# Fitting a helical minibinder to a bacterial restriction endonuclease

A tyrosine on an aspartate-bearing loop is the landmark of this site on a bacterial restriction endonuclease. The site also takes in the start of a helix and a patch of strands carrying histidine, tryptophan and arginine.

Target sequence: MTEGAQFREALNRIVREEGFGQPLQAASLDGRLGAWTKALTAAVVESCESLGWRASAKDHRLELLPEPRSEYLGMDVVAFGGEGKRWRFPLAVMELENQARADRIGYSLWKVLCVRAALRAVFCYRKDAGEVSSLMNQLSRDVIASMGLTERADLAGETIVVVGSRGDADTFPYGFFHWWELNRSTGKFERI

Starting binder, 63 residues in two helices: NKEIEELKKELNAKQKLLRKYEEKLKNKGSLTPDEIDFYRIWIADLKKEIKELREEIRELARQ

Co-folded model of the target and the binder:
């Protein structure tokens, strides 16, 4: 099972737990983006830790590297594997993007694509689930197509985009997160 | 039983989501082709999942 599949299964399990799911649902229904980001960060970190990874994020400081930090590389979440060299390299890098503007989401995607990792993930949002496909087409056209053929062919690891549909918070977690994976061969995102 | 209660909670949520998506398709004139395709795919998936949940709940209730 790939790192992306492991993370997806872990997050899906974690957000169904009341301690993680209830704060997420409440924050989304109330339109409280700060509370949402805090709750999502906690759920993502717990998902990573449940896989045996070590994850840094705001309010989740790691003492793992010789330079302890909460936000390595300016990323919202960085996860590391279990094997302990002094300067471990990231296993996963993730951006949690609340802004709906396509260029802000594109920047977050571009940013994780600049990093060598087994898993790159971007969490982003649309009001309605029906709008997800058009966003994914735009990200492929604007960001992935800007990569040279050699850059894309040499891109190791998985790149996923997780789109939350804000309009489906009443049934959270069911129907809320829509998972898409980059197909490096086509340059398109495919639904998971 | 806690397991049955959790499955019923999931079933209720997915039934609500199915009704929402079916209502979206009734207004096709306001939807793009991509949106129509999205709702059709997810409606089919939801119907399958709901059927499986009902069967699972019935099987557990016999025990």
């Amino acid at each position: 099972m790939t790192e992306g599949a492991q993370f997806r299964e872990a997050l899906n399990r974690i957000v169904r737990e009341e301690g993680f799911g209830q704060p997420l649902q409440a924050a989304s229904l109330d339109g409280r983006l700060g509370a949402w980001t805090k709750a999502l960060t906690a759920a993502v970190v717990e998902s990573c830790e449940s896989l045996g990874w070590r994850a840094s994020a705001k309010d989740h400081r790691l003492e793992l590297l010789p330079e302890p930090r909460s936000e390595y590389l300016g990323m919202d979440v960085v996860a590391f594997g279990g094997e302990g060299k002094r300067w471990r390299f990231p296993l996963a890098v993730m951006e949690l993007e609340n802004q709906a503007r396509a260029d802000r989401i594109g920047y977050s995607l571009w940013k994780v694509l600049c990093v060598r990792a087994a898993l790159r993930a971007v969490f982003c949002y649309r009001k309605d689930a029906g709008e997800v496909s058009s966003l994914m087409n735009q990200l492929s056209r604007d960001v992935i197509a800007s990569m040279g053929l050699t850059e894309r062919a040499d891109l190791a690891g998985e790149t996923i985009v997780v789109v939350g549909s804000r309009g489906d918070a009443d049934t959270f977690p069911y129907g809320f997160f829509h998972w898409w994976e980059l197909n490096r061969s086509t340059g398109k995102f495919e639904r998971i | 039983n806690k397991e049955i209660e959790e499955l019923k909670k999931e079933l209720n949520a997915k039934q609500k989501l199915l009704r929402k998506y079916e209502e979206k398709l009734k207004n096709k004139g306001s939807l793009t082709p991509d949106e129509i395709d999205f709702y059709r795919i997810w409606i089919a998936d939801l119907k399958k999942e709901i059927k499986e949940l009902r069967e699972e709940i019935r099987e557990l209730a016999r025990q």

All structures and outcomes here are computed predictions, not measurements, and real binding may differ. Each trial makes substitutions in the binder and is compared with the reference, the best design so far, beginning with the starting binder. Substitutions are carried forward only when a trial yields a new reference.

## N12→R

What happens when N12, on the first helix and without a steady target contact, becomes arginine?

Predicted binding is essentially unchanged. The arginine finds no lasting partner either, so its length and charge probably go unused.

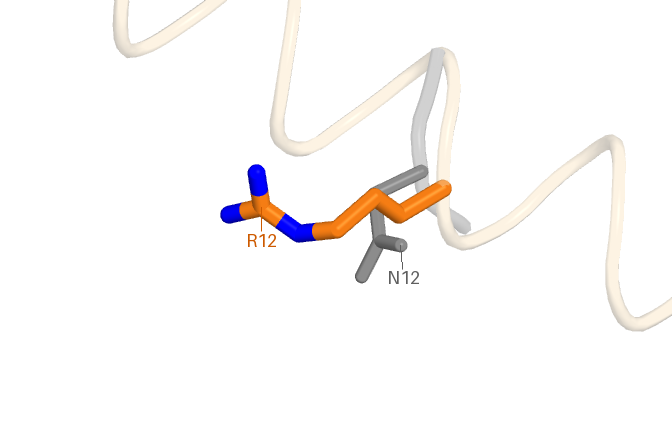
N12→R, with the old side chain gray and the new one orange; target residues, blue in close-ups, are too distant to appear here. Dashes in these pictures mark polar contacts in a single prediction; the text follows the consensus of the predictions, so the two can differ.

## L17→Y

L17, on the first helix, rests against D168 in the target's loop. How does tyrosine fare in its place?

Predicted binding is far weaker, and the binder can no longer be placed with confidence. One plausible reading is that the space against the loop accommodates leucine but not a large, rigid ring.

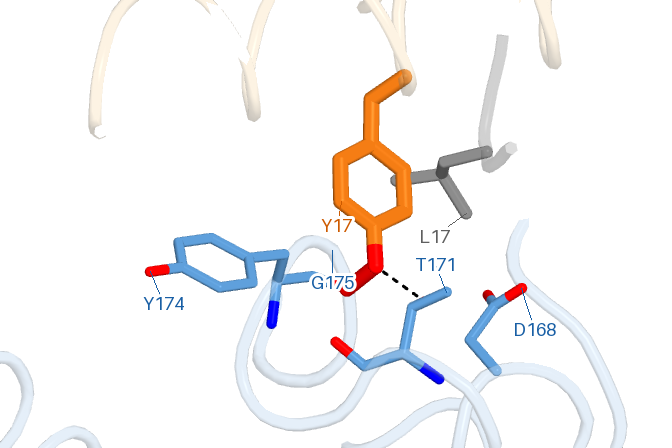
L17→Y beside target D168, T171, Y174 and G175.

## E10→R

E10 forms a salt bridge with target R16 and lies against the landmark tyrosine, Y174. What does reversing its charge with arginine do?

The substitution is expected to hurt badly. No reliable complex emerges, likely because an attraction to R16 has become a repulsion between positive charges.

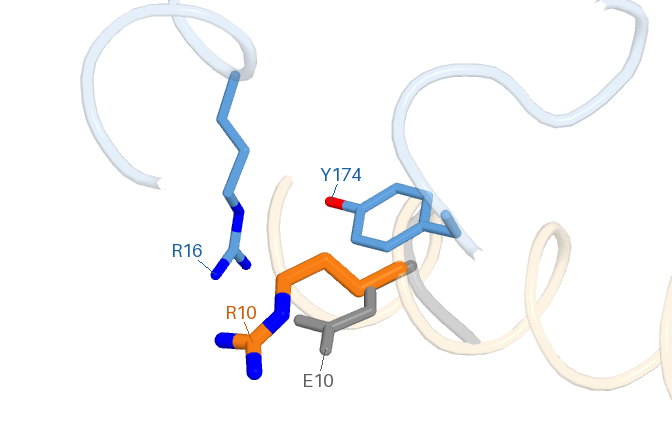
E10→R laid onto the reference pose, with target R16 and Y174.

## L17→H

What if L17, which touches target D168, becomes histidine?

Predicted binding is greatly reduced. H17 hydrogen-bonds to target T171 and sits against G175, contacts that do not themselves explain the loss. Burying a polar ring where leucine fits may cost more than the hydrogen bond returns.

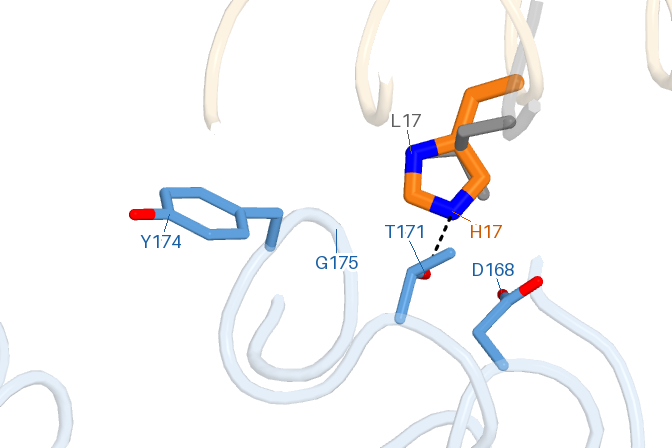
L17→H with target D168, T171, Y174 and G175.

## E10→W/Y21→R/F38→V/I41→D

E10 meets target R16 and Y174, and Y21 hydrogen-bonds to target D168. On the second helix, F38 covers target A129 and G130, while I41 grazes target R191. What comes of replacing all four?

Predicted binding is weaker. R21 forms a salt bridge with target D168 and a hydrogen bond to the G175 backbone, while D41 pairs with target R191, which V38 also touches. However, W10 keeps only the Y174 contact, and binder A13, L17 and E35 lose packing. The new charge pairs seem not to repay these losses, though no single substitution can be blamed.

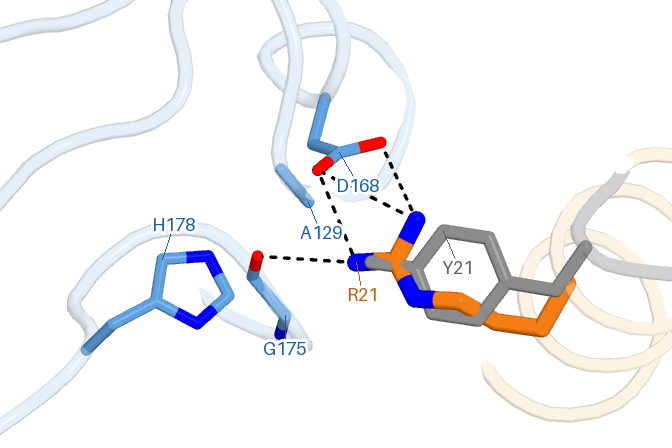
Y21→R among target A129, D168, G175 and H178.

## E10→V

How does valine compare with E10, the partner of target R16 and Y174?

It is expected to hurt. V10 still touches Y174 but cannot form the salt bridge, and binder A13, L17 and Y21 lose contacts with the target loop. Since the arginine and tryptophan variants also fare poorly, the acid may help hold the first helix in position.

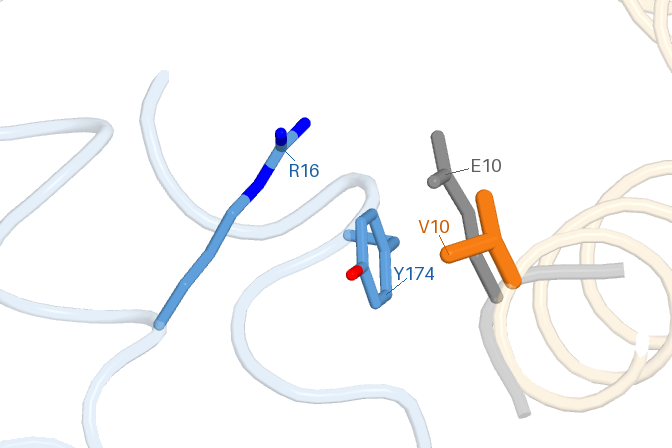
E10→V next to target R16 and Y174.

## D34→L/E35→D/F38→Q/W42→E

D34 brushes target N137, E35 and F38 lie on target G130, F38 also reaches A129, and W42 leans on target H178. What follows from reworking this face of the second helix?

Predicted binding stays about level, and the reference stands. Q38 hydrogen-bonds to target S133, while E42 hydrogen-bonds to target H178 and forms a salt bridge with R191. L34 and D35 make only glancing contact. The new polar interactions may roughly offset the lost aromatic packing.

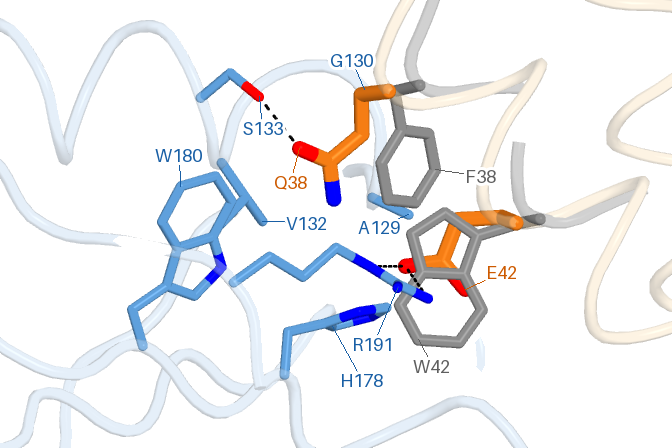
F38→Q/W42→E with target residues including A129, G130, S133, H178 and R191.

## F38→N

What if F38 alone, which covers target A129 and G130, becomes asparagine?

Predicted binding is reduced. The binder adopts a different pose, with N38 hydrogen-bonded to the backbone of target N98 and A100. This suggests that the ring helps seat the second helix, a job that a short polar side chain cannot do unaided.

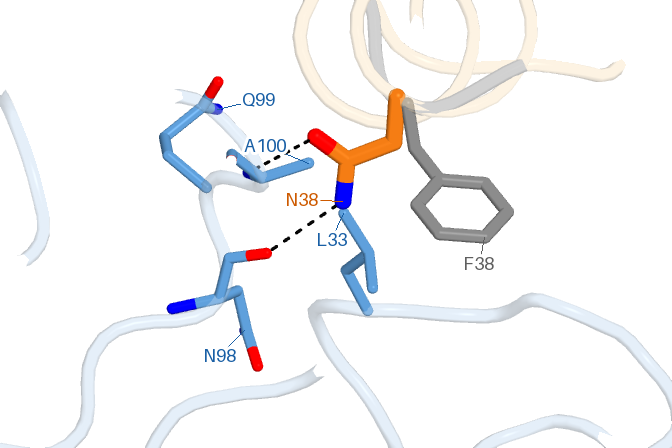
F38→N, with the old binder laid onto the new pose beside target L33, N98, Q99 and A100.

## D34→Q/E35→L

D34 only just reaches target N137, and E35 sits against target G130. What is the effect of trading these acids for glutamine and leucine?

The pair is expected to hurt severely. With no dependable pose, there are no contacts to explain why. Branched leucine might fit poorly against G130, but the trial cannot separate the two substitutions.

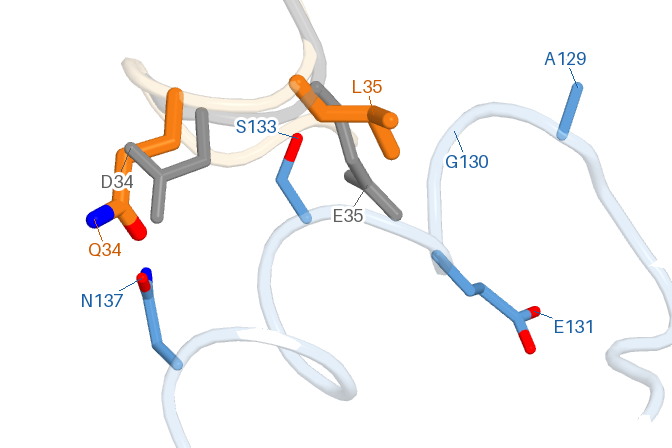
D34→Q/E35→L laid onto the reference pose, near target G130, E131, S133 and N137.

## K16→Q/Y21→I/K24→Y/W42→Y

K16 and K24 form salt bridges with target D170 and D128, and K16 also touches target T171. Y21 hydrogen-bonds to target D168, and W42 contacts target H178. How does the design respond when all four change?

Predicted binding is much weaker, and the binder's placement becomes uncertain. Removing two lysines that face acidic loops is a likely cause, although the other substitutions may contribute.

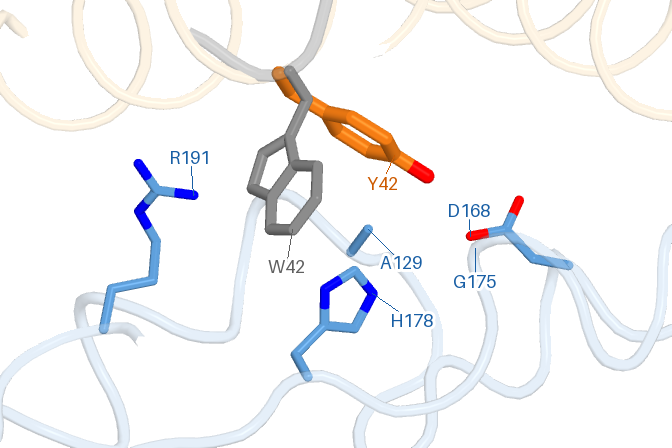
W42→Y laid onto the reference pose, with target residues including A129, H178 and R191.

## K20→N/I41→W

K20 bridges target D168 and D170 and hydrogen-bonds to the G167 backbone, whereas I41 hardly reaches target R191. What do asparagine and tryptophan bring?

Together they are expected to hurt. W41 settles against R191, but N20 only skims D170. Binder A13, L17 and Y21 also lose loop contacts, though L17 gains target G175. Asparagine, short and neutral, probably cannot replace a lysine that reaches in among the aspartates.

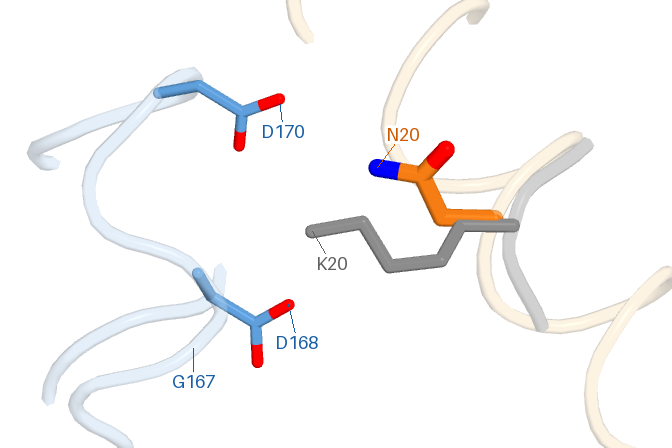
K20→N with target G167, D168 and D170.

## A61→E

A61 lies near the binder's C-terminus, with no lasting target contact. Does glutamate there make a difference?

Predicted binding is about the same. E61 also stays clear of the target, presumably too far away for its charge to matter.

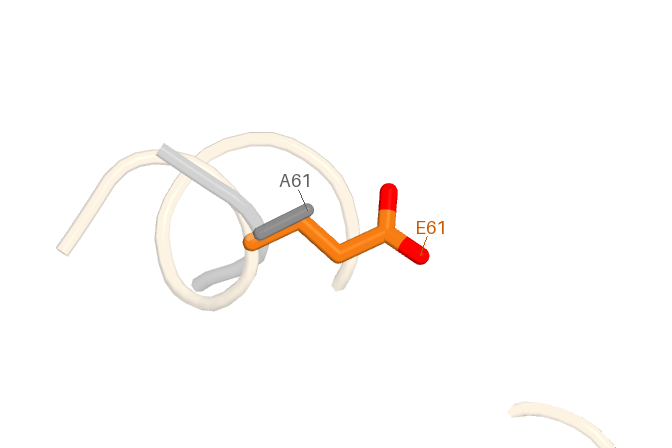
A61→E, with no target residue near enough to draw.

## K16→H/Y21→L/D34→Y/I41→W

K16 engages target D170 and T171, Y21 hydrogen-bonds to target D168, and D34 and I41 lightly touch target N137 and R191. Where does this combination lead?

Predicted binding is sharply reduced, and no trustworthy pose is found. Mostly neutral histidine would be a poor stand-in for the K16 salt bridge, and the added rings might crowd the interface, but the cause is not isolated.

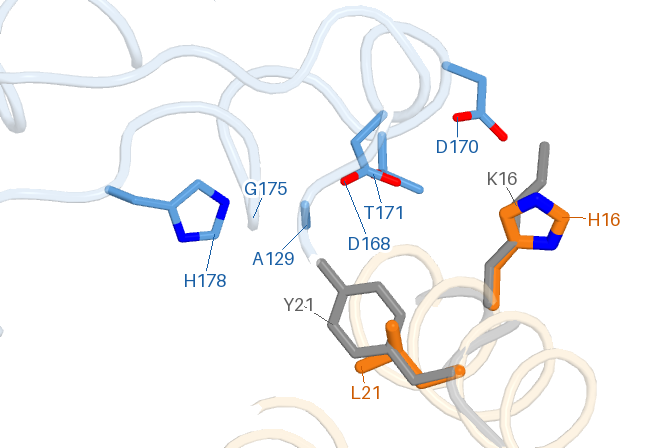
K16→H/Y21→L laid onto the reference pose, with target residues including D168, D170 and T171.

## L17→K

L17 lies against the acidic target residue D168. What does a positively charged lysine do there?

It is expected to hurt greatly, and the complex has no convincing arrangement. Tyrosine, histidine and lysine all fall far short of leucine, which suggests that a snug nonpolar fit matters more here than complementing the nearby charge.

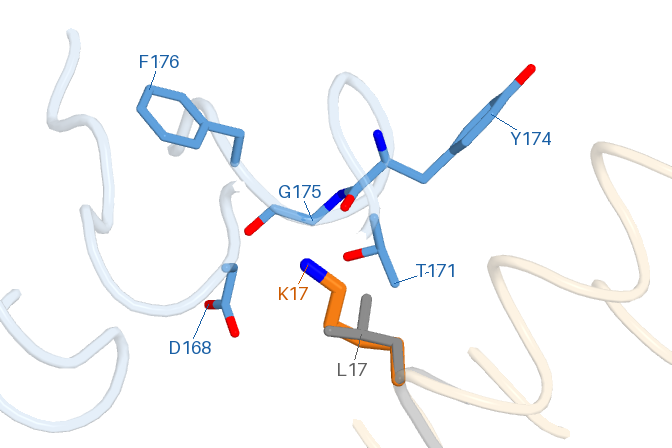
L17→K laid onto the reference pose, with target D168, T171, Y174, G175 and F176.

## A13→L/F38→Y

A13 touches target T171 and Y174, and F38 covers target A129 and G130. What happens when the first grows into leucine and the second gains a hydroxyl?

Predicted binding is stronger, and this design becomes the reference. L13 rests on Y174. Y38 nestles among target A129, V132, H178, W180 and R191 and hydrogen-bonds to H178. Binder Y39 gains contact with A129, while L17 and Y21 lose their contacts with target D168. Tyrosine plausibly suits this partly polar patch by combining a ring with a hydrogen bond, but L13 may share the credit.

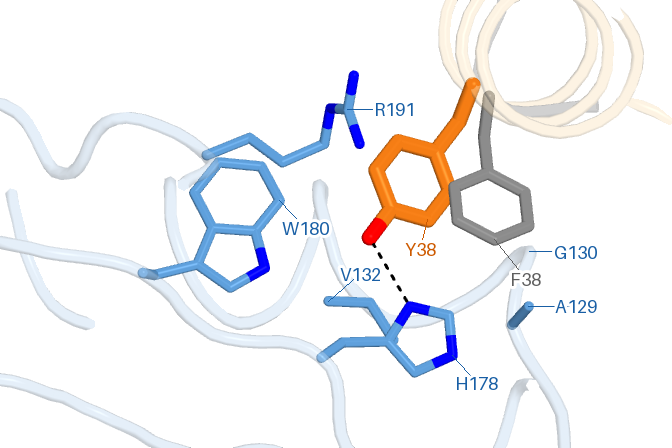
F38→Y among target A129, G130, V132, H178, W180 and R191.

## E35→A

In the new reference, E35 still lies on target G130. What does trimming it to alanine do?

The substitution is expected to help and is carried forward. A35 keeps the G130 contact, and binder D34 gains a hydrogen bond to target N137. Because glycine has no side chain, a small partner may let the helices sit closer together.

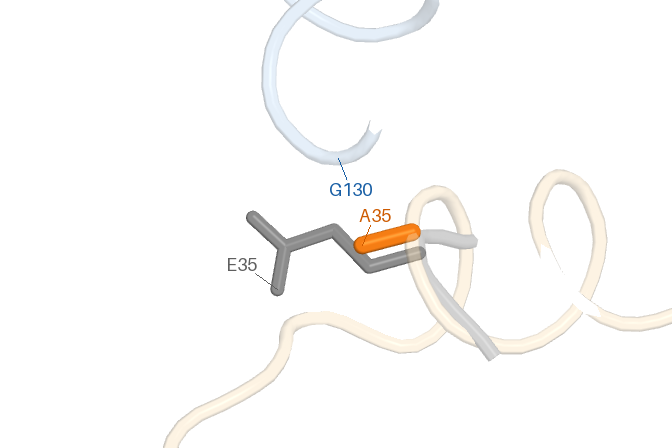
E35→A beside target G130.

## K9→W/I41→A/W42→L/L53→V

K9 and L53 have no steady target partner, while I41 and W42 now both lie against target R191. How does the design fare with these four replaced?

Predicted binding is improved, and all four substitutions enter the reference. L42 rests on target H178, A41 only grazes R191, W9 brushes target F172 and Y174, and V53 has no steady contact. Binder Y21 loses its contact with target A129. Smaller side chains at 41 and 42 might ease crowding beside binder Y38, but the contacts do not settle the cause.

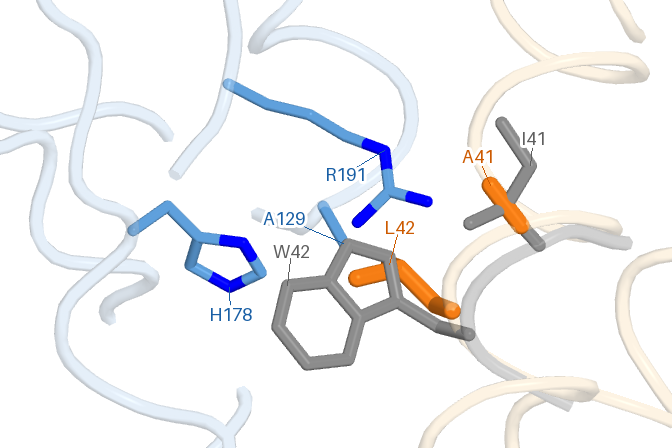
I41→A/W42→L with target A129, H178 and R191.

## W9→R/K51→E

W9 makes faint contact with target F172 and Y174, and K51 has no regular partner. What if they become arginine and glutamate?

Predicted binding is practically unchanged, so the reference is kept. Neither new residue holds a target contact, which suggests that the light touch of W9 contributes little.

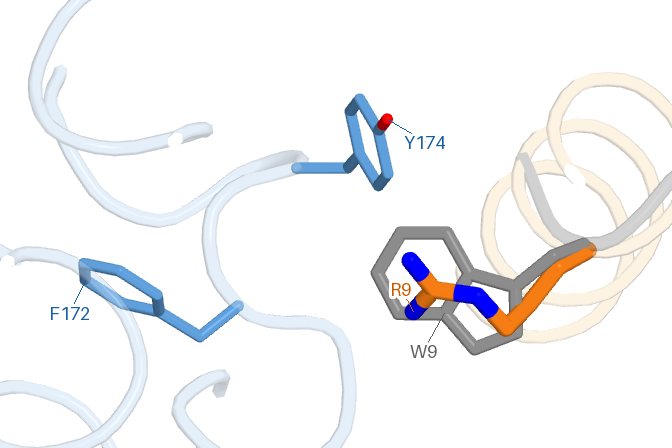
W9→R near target F172 and Y174.

## The resulting design

The best design overall carries K9→W/A13→L/E35→A/F38→Y/I41→A/W42→L/L53→V. Its predicted binding is far stronger than that of the starting binder, and its interface is modelled with confidence.

Final sequence: NKEIEELKWELNLKQKLLRKYEEKLKNKGSLTPDAIDYYRALIADLKKEIKEVREEIRELARQ

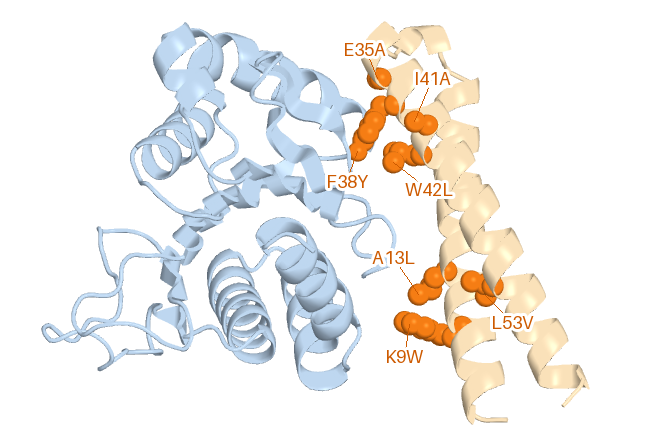
The whole final complex, with the target pale blue, the binder pale orange and the side chains that differ from the start as orange spheres.

## What does this target want from a binder?

On the first helix, the predictions favor lysines facing the target's aspartates: K16 with D170, K20 with D168 and D170, and K24 with D128. Every trial that removes one weakens predicted binding, though always alongside other substitutions. Binder E10, L13, K14 and L17 gather around target Y174. Leucine is strongly preferred at 17, and glutamate is the best residue tried at 10, even though its salt bridge with target R16 is absent from the final model.

On the second helix, they favor a small alanine at 35 against target G130, with Y39 hydrogen-bonding to that glycine's backbone. The best design also has tyrosine at 38 reaching target H178 and W180, modest nonpolar side chains at 41 and 42, and aspartates at 34 and 45 for target N137 and R191.

The predictions argue against polar rings or lysine at 17, a positive charge at 10, asparagine alone at 38, and giving up the interface lysines. Substitutions away from the contact face, as at 12, 51 and 61, change little, and a new hydrogen bond or salt bridge is no assurance of stronger predicted binding when it costs existing packing.